# A nanobody against a DUF3024 domain-containing protein

A tryptophan on a β-strand marked the site on this Gammaproteobacteria protein, with a second tryptophan, a proline and acidic helix residues nearby. All structures and effects on binding here were a model's predictions, not measurements.

Target sequence: MSVSLLALQRARKQLDVFCAQRNRPGSELFCRVEDSSLVLQYNGQSLVRLEPDGTQWRIFWRREDRSWAPWPHLPVCDDIQRVIDELEQAPLHVHWSR

Starting nanobody: EVQLQASGGGLVQAGGSLRLSCAASGSNLRIIFSAWYRQSPGKERELVAKSSSRSTTYADSVKGRFTISNDAAKNTVDLQMNSLKPEDTAVYYCNAFIFRSSGITGAFHFVWGQGTQVTVSS

Folding the sequences together gives this model.
């Protein structure tokens, strides 16, 4: 069964704050709701998926073949902040040039 | 491609020390977490140490003797092994979860290094 609407909205807000703090031209982060899951997009590309499972979230990363694989050391969590802490180490907001 | 190169193994007497190193190849990357595993003949591969953003975990059998550390400038993850015992003899493997940027895109990679043999004689 799906996670409660309040829990989904609460988690969505946490990710929205994370994205808003790091958005800038050329490095756009967005959180999207997709079938009760949350998907973090980087410049329009889906990279992270959070799928509800009871009171917890299953955490996935996007493979190059476009499949979803469990986050290696944090495949399940009950606190979205743990995922946000992991994402802060990734250079999602780094500007790239050709 | 992102690859991991493990090195630093060898033969050492009990009570000695070795330092293993695992280097990520490529540019514009960051190691998000890393781990060392080991496998002895006839046994299952076991976690030795892992390090992530907020935590470091060690197997009980190596706690206090082994230290995992990283060098972000060199994109390496090291395992310092002190007070080695014959039961530490194994092939050691490193493993890392890496984010790499490439132009206007980025991708995660989950990669293993090749094994490096550690042999501790009594």
């Amino acid at each position: 069964m799906s996670v409660s609407l309040l829990a989904l909205q609460r988690a969505r807000k946490q990710l929205d704050v994370f994205c808003a703090q790091r958005n800038r031209p050329g490095s756009e982060l967005f959180c999207r709701v997709e079938d009760s899951s949350l998907v973090l997009q980087y410049n329009g590309q889906s990279l992270v998926r959070l799928e509800p499972d009871g009171t917890q979230w299953r955490i996935f990363w996007r493979r190059e073949d476009r499949s979803w694989a469990p986050w290696p050391h944090l495949p399940v969590c009950d606190d979205i902040q743990r995922v946000i802490d992991e994402l802060e180490q990734a250079p999602l907001h780094v500007h790239w040039s050709r | 491609e992102v690859q991991l190169q493990a090195s630093g193994g060898g033969l050492v007497q009990a009570g000695g020390s070795l330092r293993l190193s695992c280097a990520a190849s490529g540019s514009n990357l960051r190691i998000i977490f890393s781990a060392w595993y080991r496998q002895s003949p006839g046994k299952e591969r076991e976690l030795v140490a892992k390090s992530s953003s907020r935590s470091t975990t060690y197997a009980d059998s190596v706690k206090g003797r082994f230290t995992i550390s990283n060098d972000a400038a060199k994109n390496t993850v090291d395992l310092q092994m002190n007070s080695l015992k014959p039961e530490d003899t194994a092939v050691y493997y490193c493993n890392a979860f890496i984010f790499r940027s490439s132009g206007i895109t980025g991708a995660f990679h989950f990669v293993w290094g090749q094994g490096t043999q550690v042999t501790v004689s009594s």

Numbering is sequential along each chain, not by an antibody scheme. The strand tryptophan was target Trp61. Every edit was to the binder, and each variant was built on the current lead.

## The helical edge and CDR3

In Arg54Pro + His109Leu, the binder's CDR2 arginine had formed a salt bridge with target Asp85, while the CDR3 histidine had grazed Trp61 and Glu64. Predicted affinity turned out lower. Leu109 rested on Glu64, but Pro54 made no lasting contact, so the missing charge pair was the likely cost.

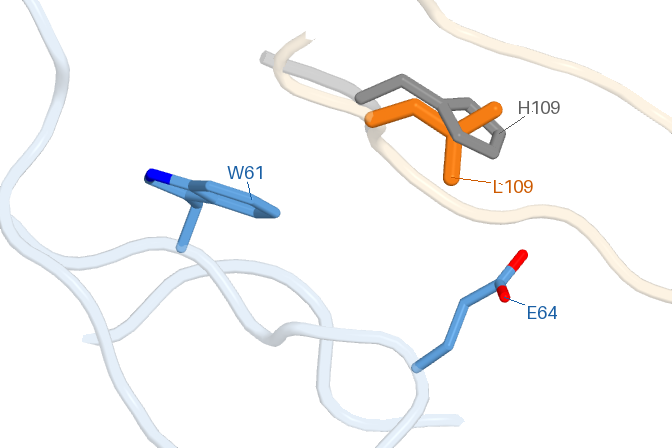
His109Leu beside target Trp61 and Glu64, with the old side chain gray, the new one orange and target residues blue. In every panel, a dashed line is a polar contact in that particular model; only those that persist from model to model count as bonds in the text.

Ile104Thr + Phe110Tyr changed two CDR3 residues: one had a backbone hydrogen bond to target Asn43, and the other lay against Trp61 and Pro72. The variant was expected to bind better and became the current lead. Tyr110 kept the same partners, and Thr104 added a backbone bond to Gln45, perhaps steadying the loop. Binder Phe108 also reached target Leu87.

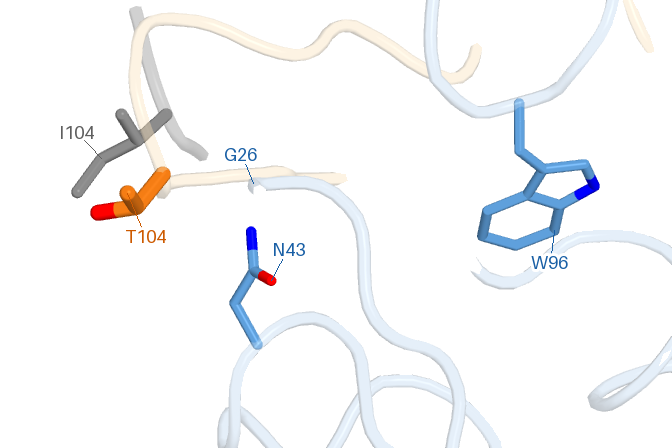
Ile104Thr with target Asn43 and Trp96.

Ser52Asn + Ser101Val replaced a CDR2 serine hydrogen-bonded to target Glu86 and a CDR3 serine touching Tyr42. It outperformed the current lead in the model and was carried forward. Val101 only brushed Tyr42, whereas Asn52 kept the bond and also nestled against Glu86, suggesting that the longer amide fitted better.

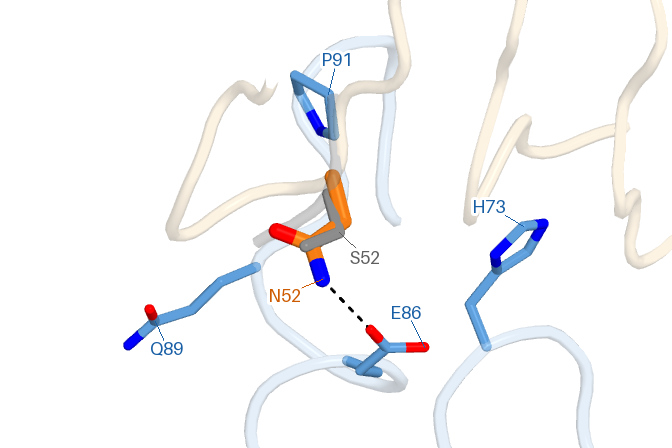
Ser52Asn with target His73, Glu86 and Gln89.

## The tryptophan patch and its borders

Gly106Ser + Phe108Ala altered a CDR3 glycine that skimmed target Tyr42, Gln45 and Leu47, and a ring lying against Leu47, Val48, Trp61 and Trp71. Computed affinity fell sharply. No reliable binding arrangement emerged, plausibly because alanine could not cover that hydrophobic surface.

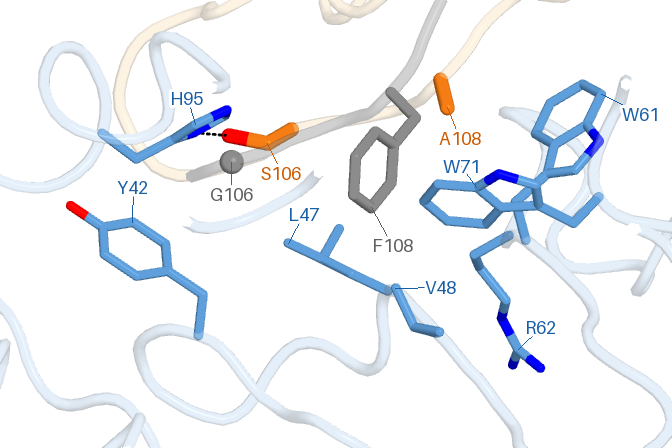
Gly106Ser + Phe108Ala with target Leu47, Val48, Trp61 and Trp71.

In Phe33Tyr + Thr104Asn, the CDR1 ring had touched target His73, and the threonine's backbone had bonded to Asn43 and Gln45. The variant was predicted to bind about as well, and the current lead stayed. Tyr33 added Pro72, while binder Arg30 and Phe99 lost target Trp96. Asn104 kept both bonds, as backbone bonding would allow.

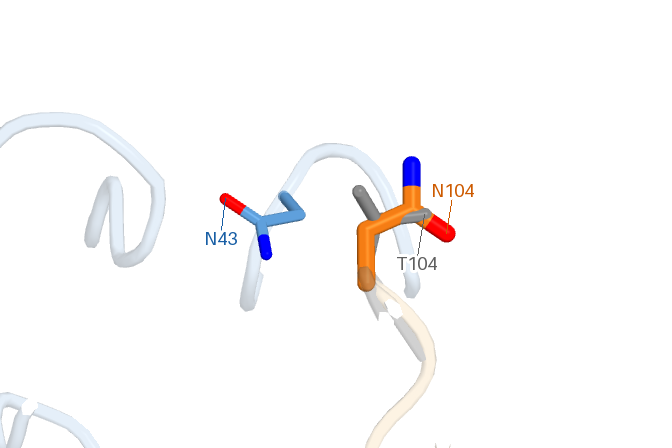
Thr104Asn beside target Asn43.

Ile32Glu + Tyr110Trp replaced CDR1's contact with target Ala90 and the ring on Trp61 and Pro72. The modelled binder badly underperformed the current lead. Its pose moved, with Trp110 keeping its partners and Glu32 merely grazing Glu86. Placing one acid near another was a likely penalty, though the bulkier ring may have contributed.

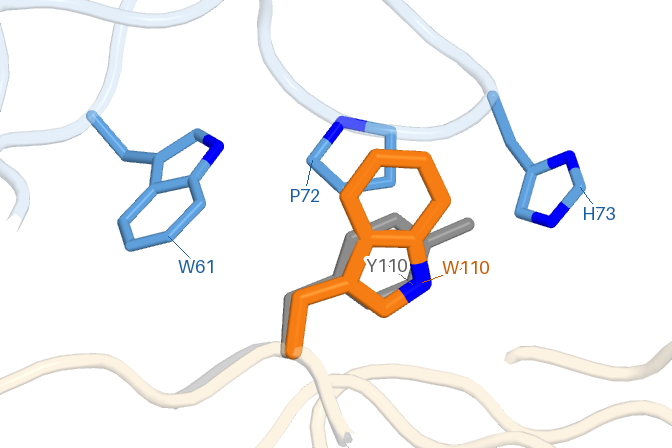
Tyr110Trp with target Trp61, Pro72 and His73.

Arg30Tyr + Phe97Leu + Gly106Thr changed the CDR1 arginine on target Trp96, the CDR3 ring on Trp61, Trp71 and Pro72, and the lightly touching glycine. Predicted affinity was far lower. The model found no dependable pose; losing the ring's fit was one possible cause.

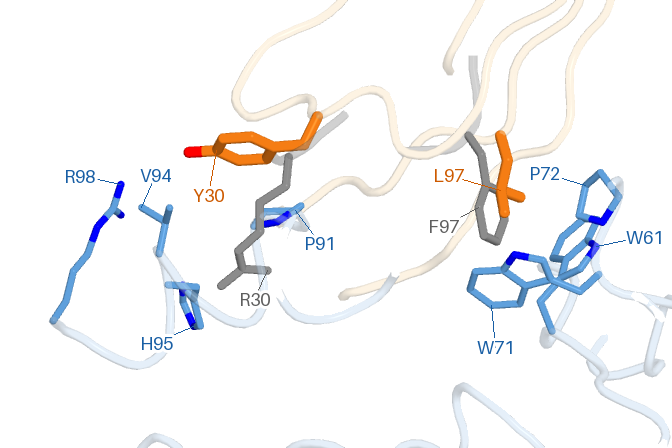
Arg30Tyr + Phe97Leu with target Trp61, Trp71, Pro72 and Pro91.

Phe97Val + Phe108Tyr edited both phenylalanines that contacted target Trp61 and Trp71. The variant was expected to bind much worse, and it could not be placed with confidence. Valine may have left a gap, while tyrosine may have pushed a hydroxyl into nonpolar surroundings.

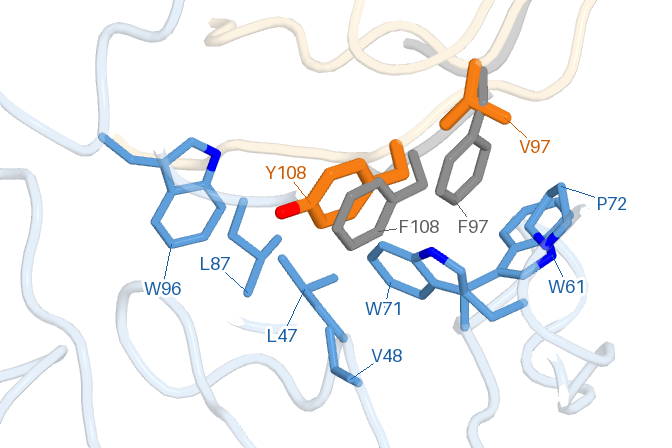
Phe97Val + Phe108Tyr laid onto the earlier design's pose, with target Leu47, Val48, Trp61 and Trp71.

In Ser51Tyr + Gly106Val, the CDR2 serine had no regular target partner, and the glycine sat loosely by Tyr42, Gln45 and Leu47. It fell behind the current lead in prediction. Tyr51 remained unengaged. Val106 met Tyr42 and Leu47 and bonded to Gln45 through its backbone, but binder Phe99 lost Leu47 and Trp96, possibly through crowding.

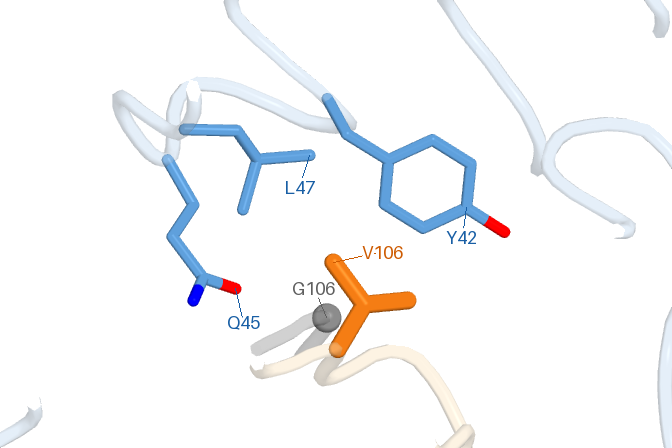
Gly106Val with target Tyr42, Gln45 and Leu47.

Arg30Phe + Ser53Val + Phe97Ile replaced residues touching target Trp96, Gln89 and the Trp61 patch, respectively. Computed affinity dropped steeply. In a shifted pose, Phe30 met Pro91 and His95, and Val53 added Asp85. Ile97 reached His73 but lost Trp61, suggesting that a branched chain could not stand in for the ring.

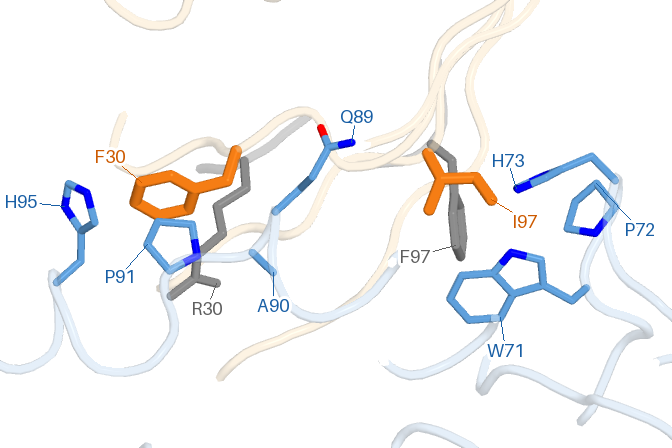
Arg30Phe + Phe97Ile with target Trp71, Pro72, His73, Pro91 and His95.

Ile32Val + Phe97Tyr + Thr105Gln changed the contacts with target Ala90, the Trp61 patch and Gln45. Binding was predicted to be far worse, with no trustworthy pose. If position 97 was responsible, it needed phenylalanine's particular shape and nonpolar tip, not just any ring.

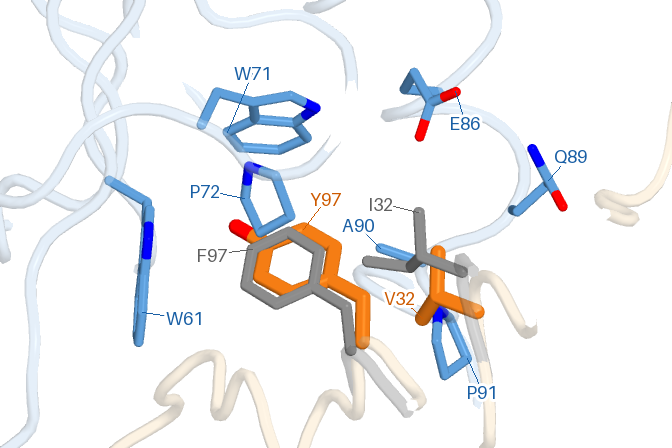
Ile32Val + Phe97Tyr with target Trp61, Trp71, Pro72 and Ala90.

## The rim of the site

In Arg30Met + Thr105Asn, the old residues had rested on target Trp96 and Gln45. The modelled binder performed like the current lead and was not kept. Met30 lay along Ala90, Pro91, Leu92 and His95, and Asn105 retained Gln45. The broader contact seemingly just replaced the old one.

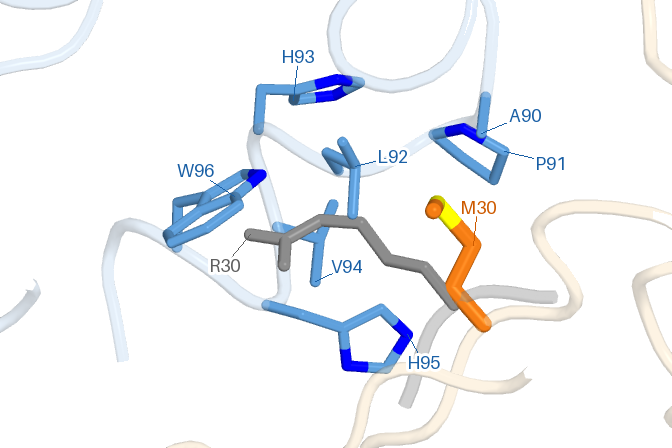
Arg30Met with target Ala90, Pro91, Leu92, His95 and Trp96.

Phe33Trp + Phe99Thr replaced the CDR1 ring on target His73 and the CDR3 ring on Leu47 and Trp96. Predicted affinity was essentially unchanged, so the current lead remained. The binder repositioned, with Trp33 hydrogen-bonding to Glu86 and the Pro72 backbone, and Thr99 touching Ala90 and Leu92. The new bonds may have offset the lost ring.

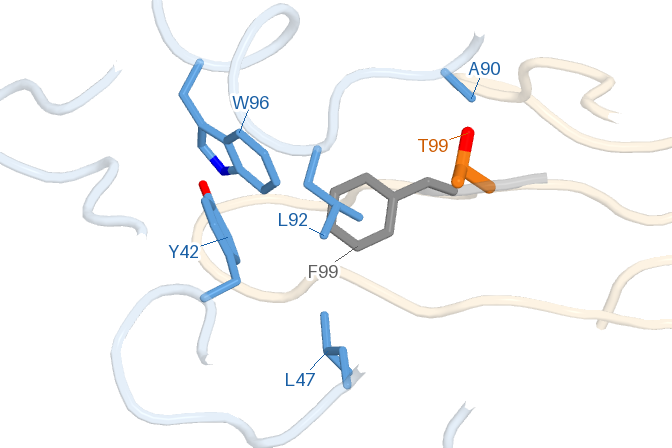
Phe99Thr with target Leu47, Ala90, Leu92 and Trp96.

Ser34Tyr + Thr105Ser edited a CDR1 serine without lasting target contact and the threonine on Gln45. Weaker binding was expected. Tyr34 found no partner, and Ser105 only brushed Tyr42 and Gln45. The pose shifted, binder Tyr37 bonded to target His73, and Arg30 and Phe99 lost Trp96. The added bulk may have disturbed the loops.

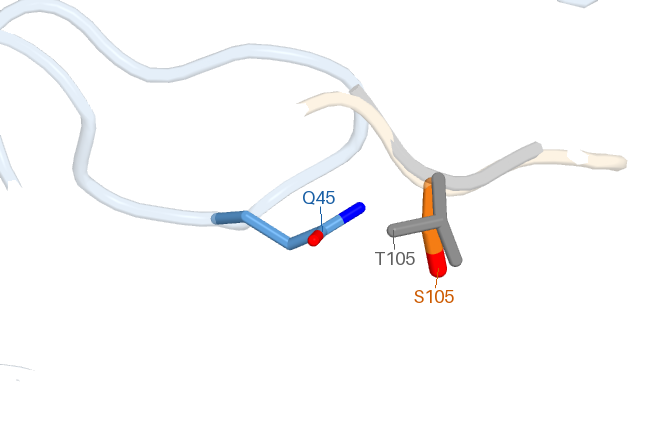
Thr105Ser beside target Gln45.

Ile32Leu + Ser53Gly + Thr105Arg changed residues touching target Ala90, Gln89 and Gln45, respectively. It beat the current lead in the model and replaced it. Leu32 reached Trp71 as well as Ala90, Gly53 scarcely met Gln89, and Arg105 stayed on Gln45. Leucine's extra hydrophobic contact was a plausible reason, though no variant isolated it.

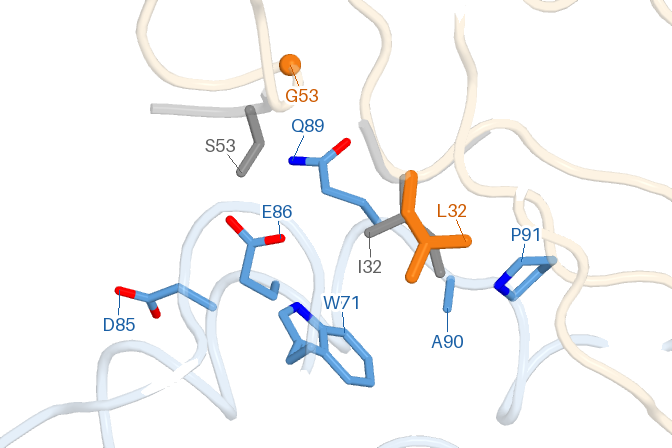
Ile32Leu + Ser53Gly with target Trp71, Gln89 and Ala90.

Arg54Tyr + Val101Pro replaced the salt-bridge partner of target Asp85 and a valine that by then lay against Tyr42 and Trp96. Predicted affinity was much lower. Tyr54 touched Asp85 and Gln89 without a charge pair, and Pro101 only skimmed Tyr42. Both losses probably mattered.

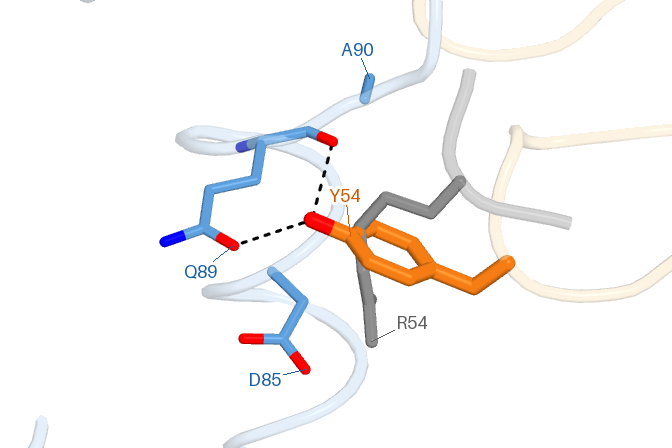
Arg54Tyr with target Asp85, Gln89 and Ala90.

## What the target wanted

The best design carried Ile32Leu + Ser52Asn + Ser53Gly + Ser101Val + Ile104Thr + Thr105Arg + Phe110Tyr. It had a confidently modelled interface and was predicted to bind far better than the start.

Final nanobody: EVQLQASGGGLVQAGGSLRLSCAASGSNLRILFSAWYRQSPGKERELVAKSNGRSTTYADSVKGRFTISNDAAKNTVDLQMNSLKPEDTAVYYCNAFIFRVSGTRGAFHYVWGQGTQVTVSS

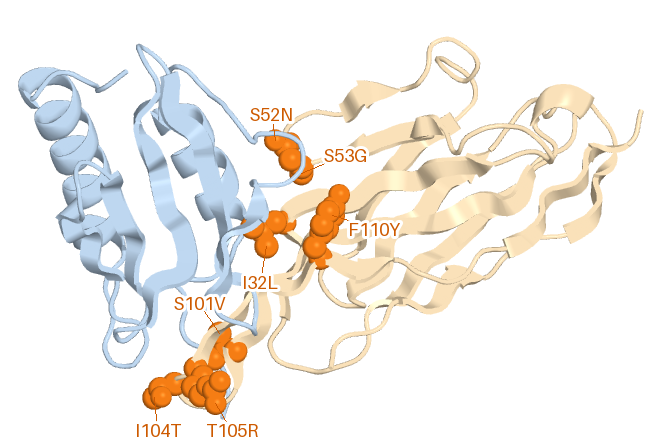
The whole final complex, with the target pale blue, the binder pale orange and side chains differing from the start as orange spheres.

The predictions favored an aromatic core of binder Phe97, Phe108 and Tyr110 around target Trp61, with hydrophobic Leu32 reaching Trp71 and Ala90. On the acidic helix, they favored a positive charge at binder 54 for Asp85 and a hydrogen-bond donor such as Asn52 for Glu86. Binder Thr104 and Gly106 held the Asn43 and Gln45 edge through backbone bonds, while positions 30, 33, 99 and 105 accepted some variety.

Because edits always came in groups, the cautions were inferences. The predictions argued against replacing binder Phe97 or Phe108, even with tyrosine, and against losing Arg54's charge. They also disfavored an acid at 32, a side chain at 106, and tyrosine at 34 or 51, where it found no target partner.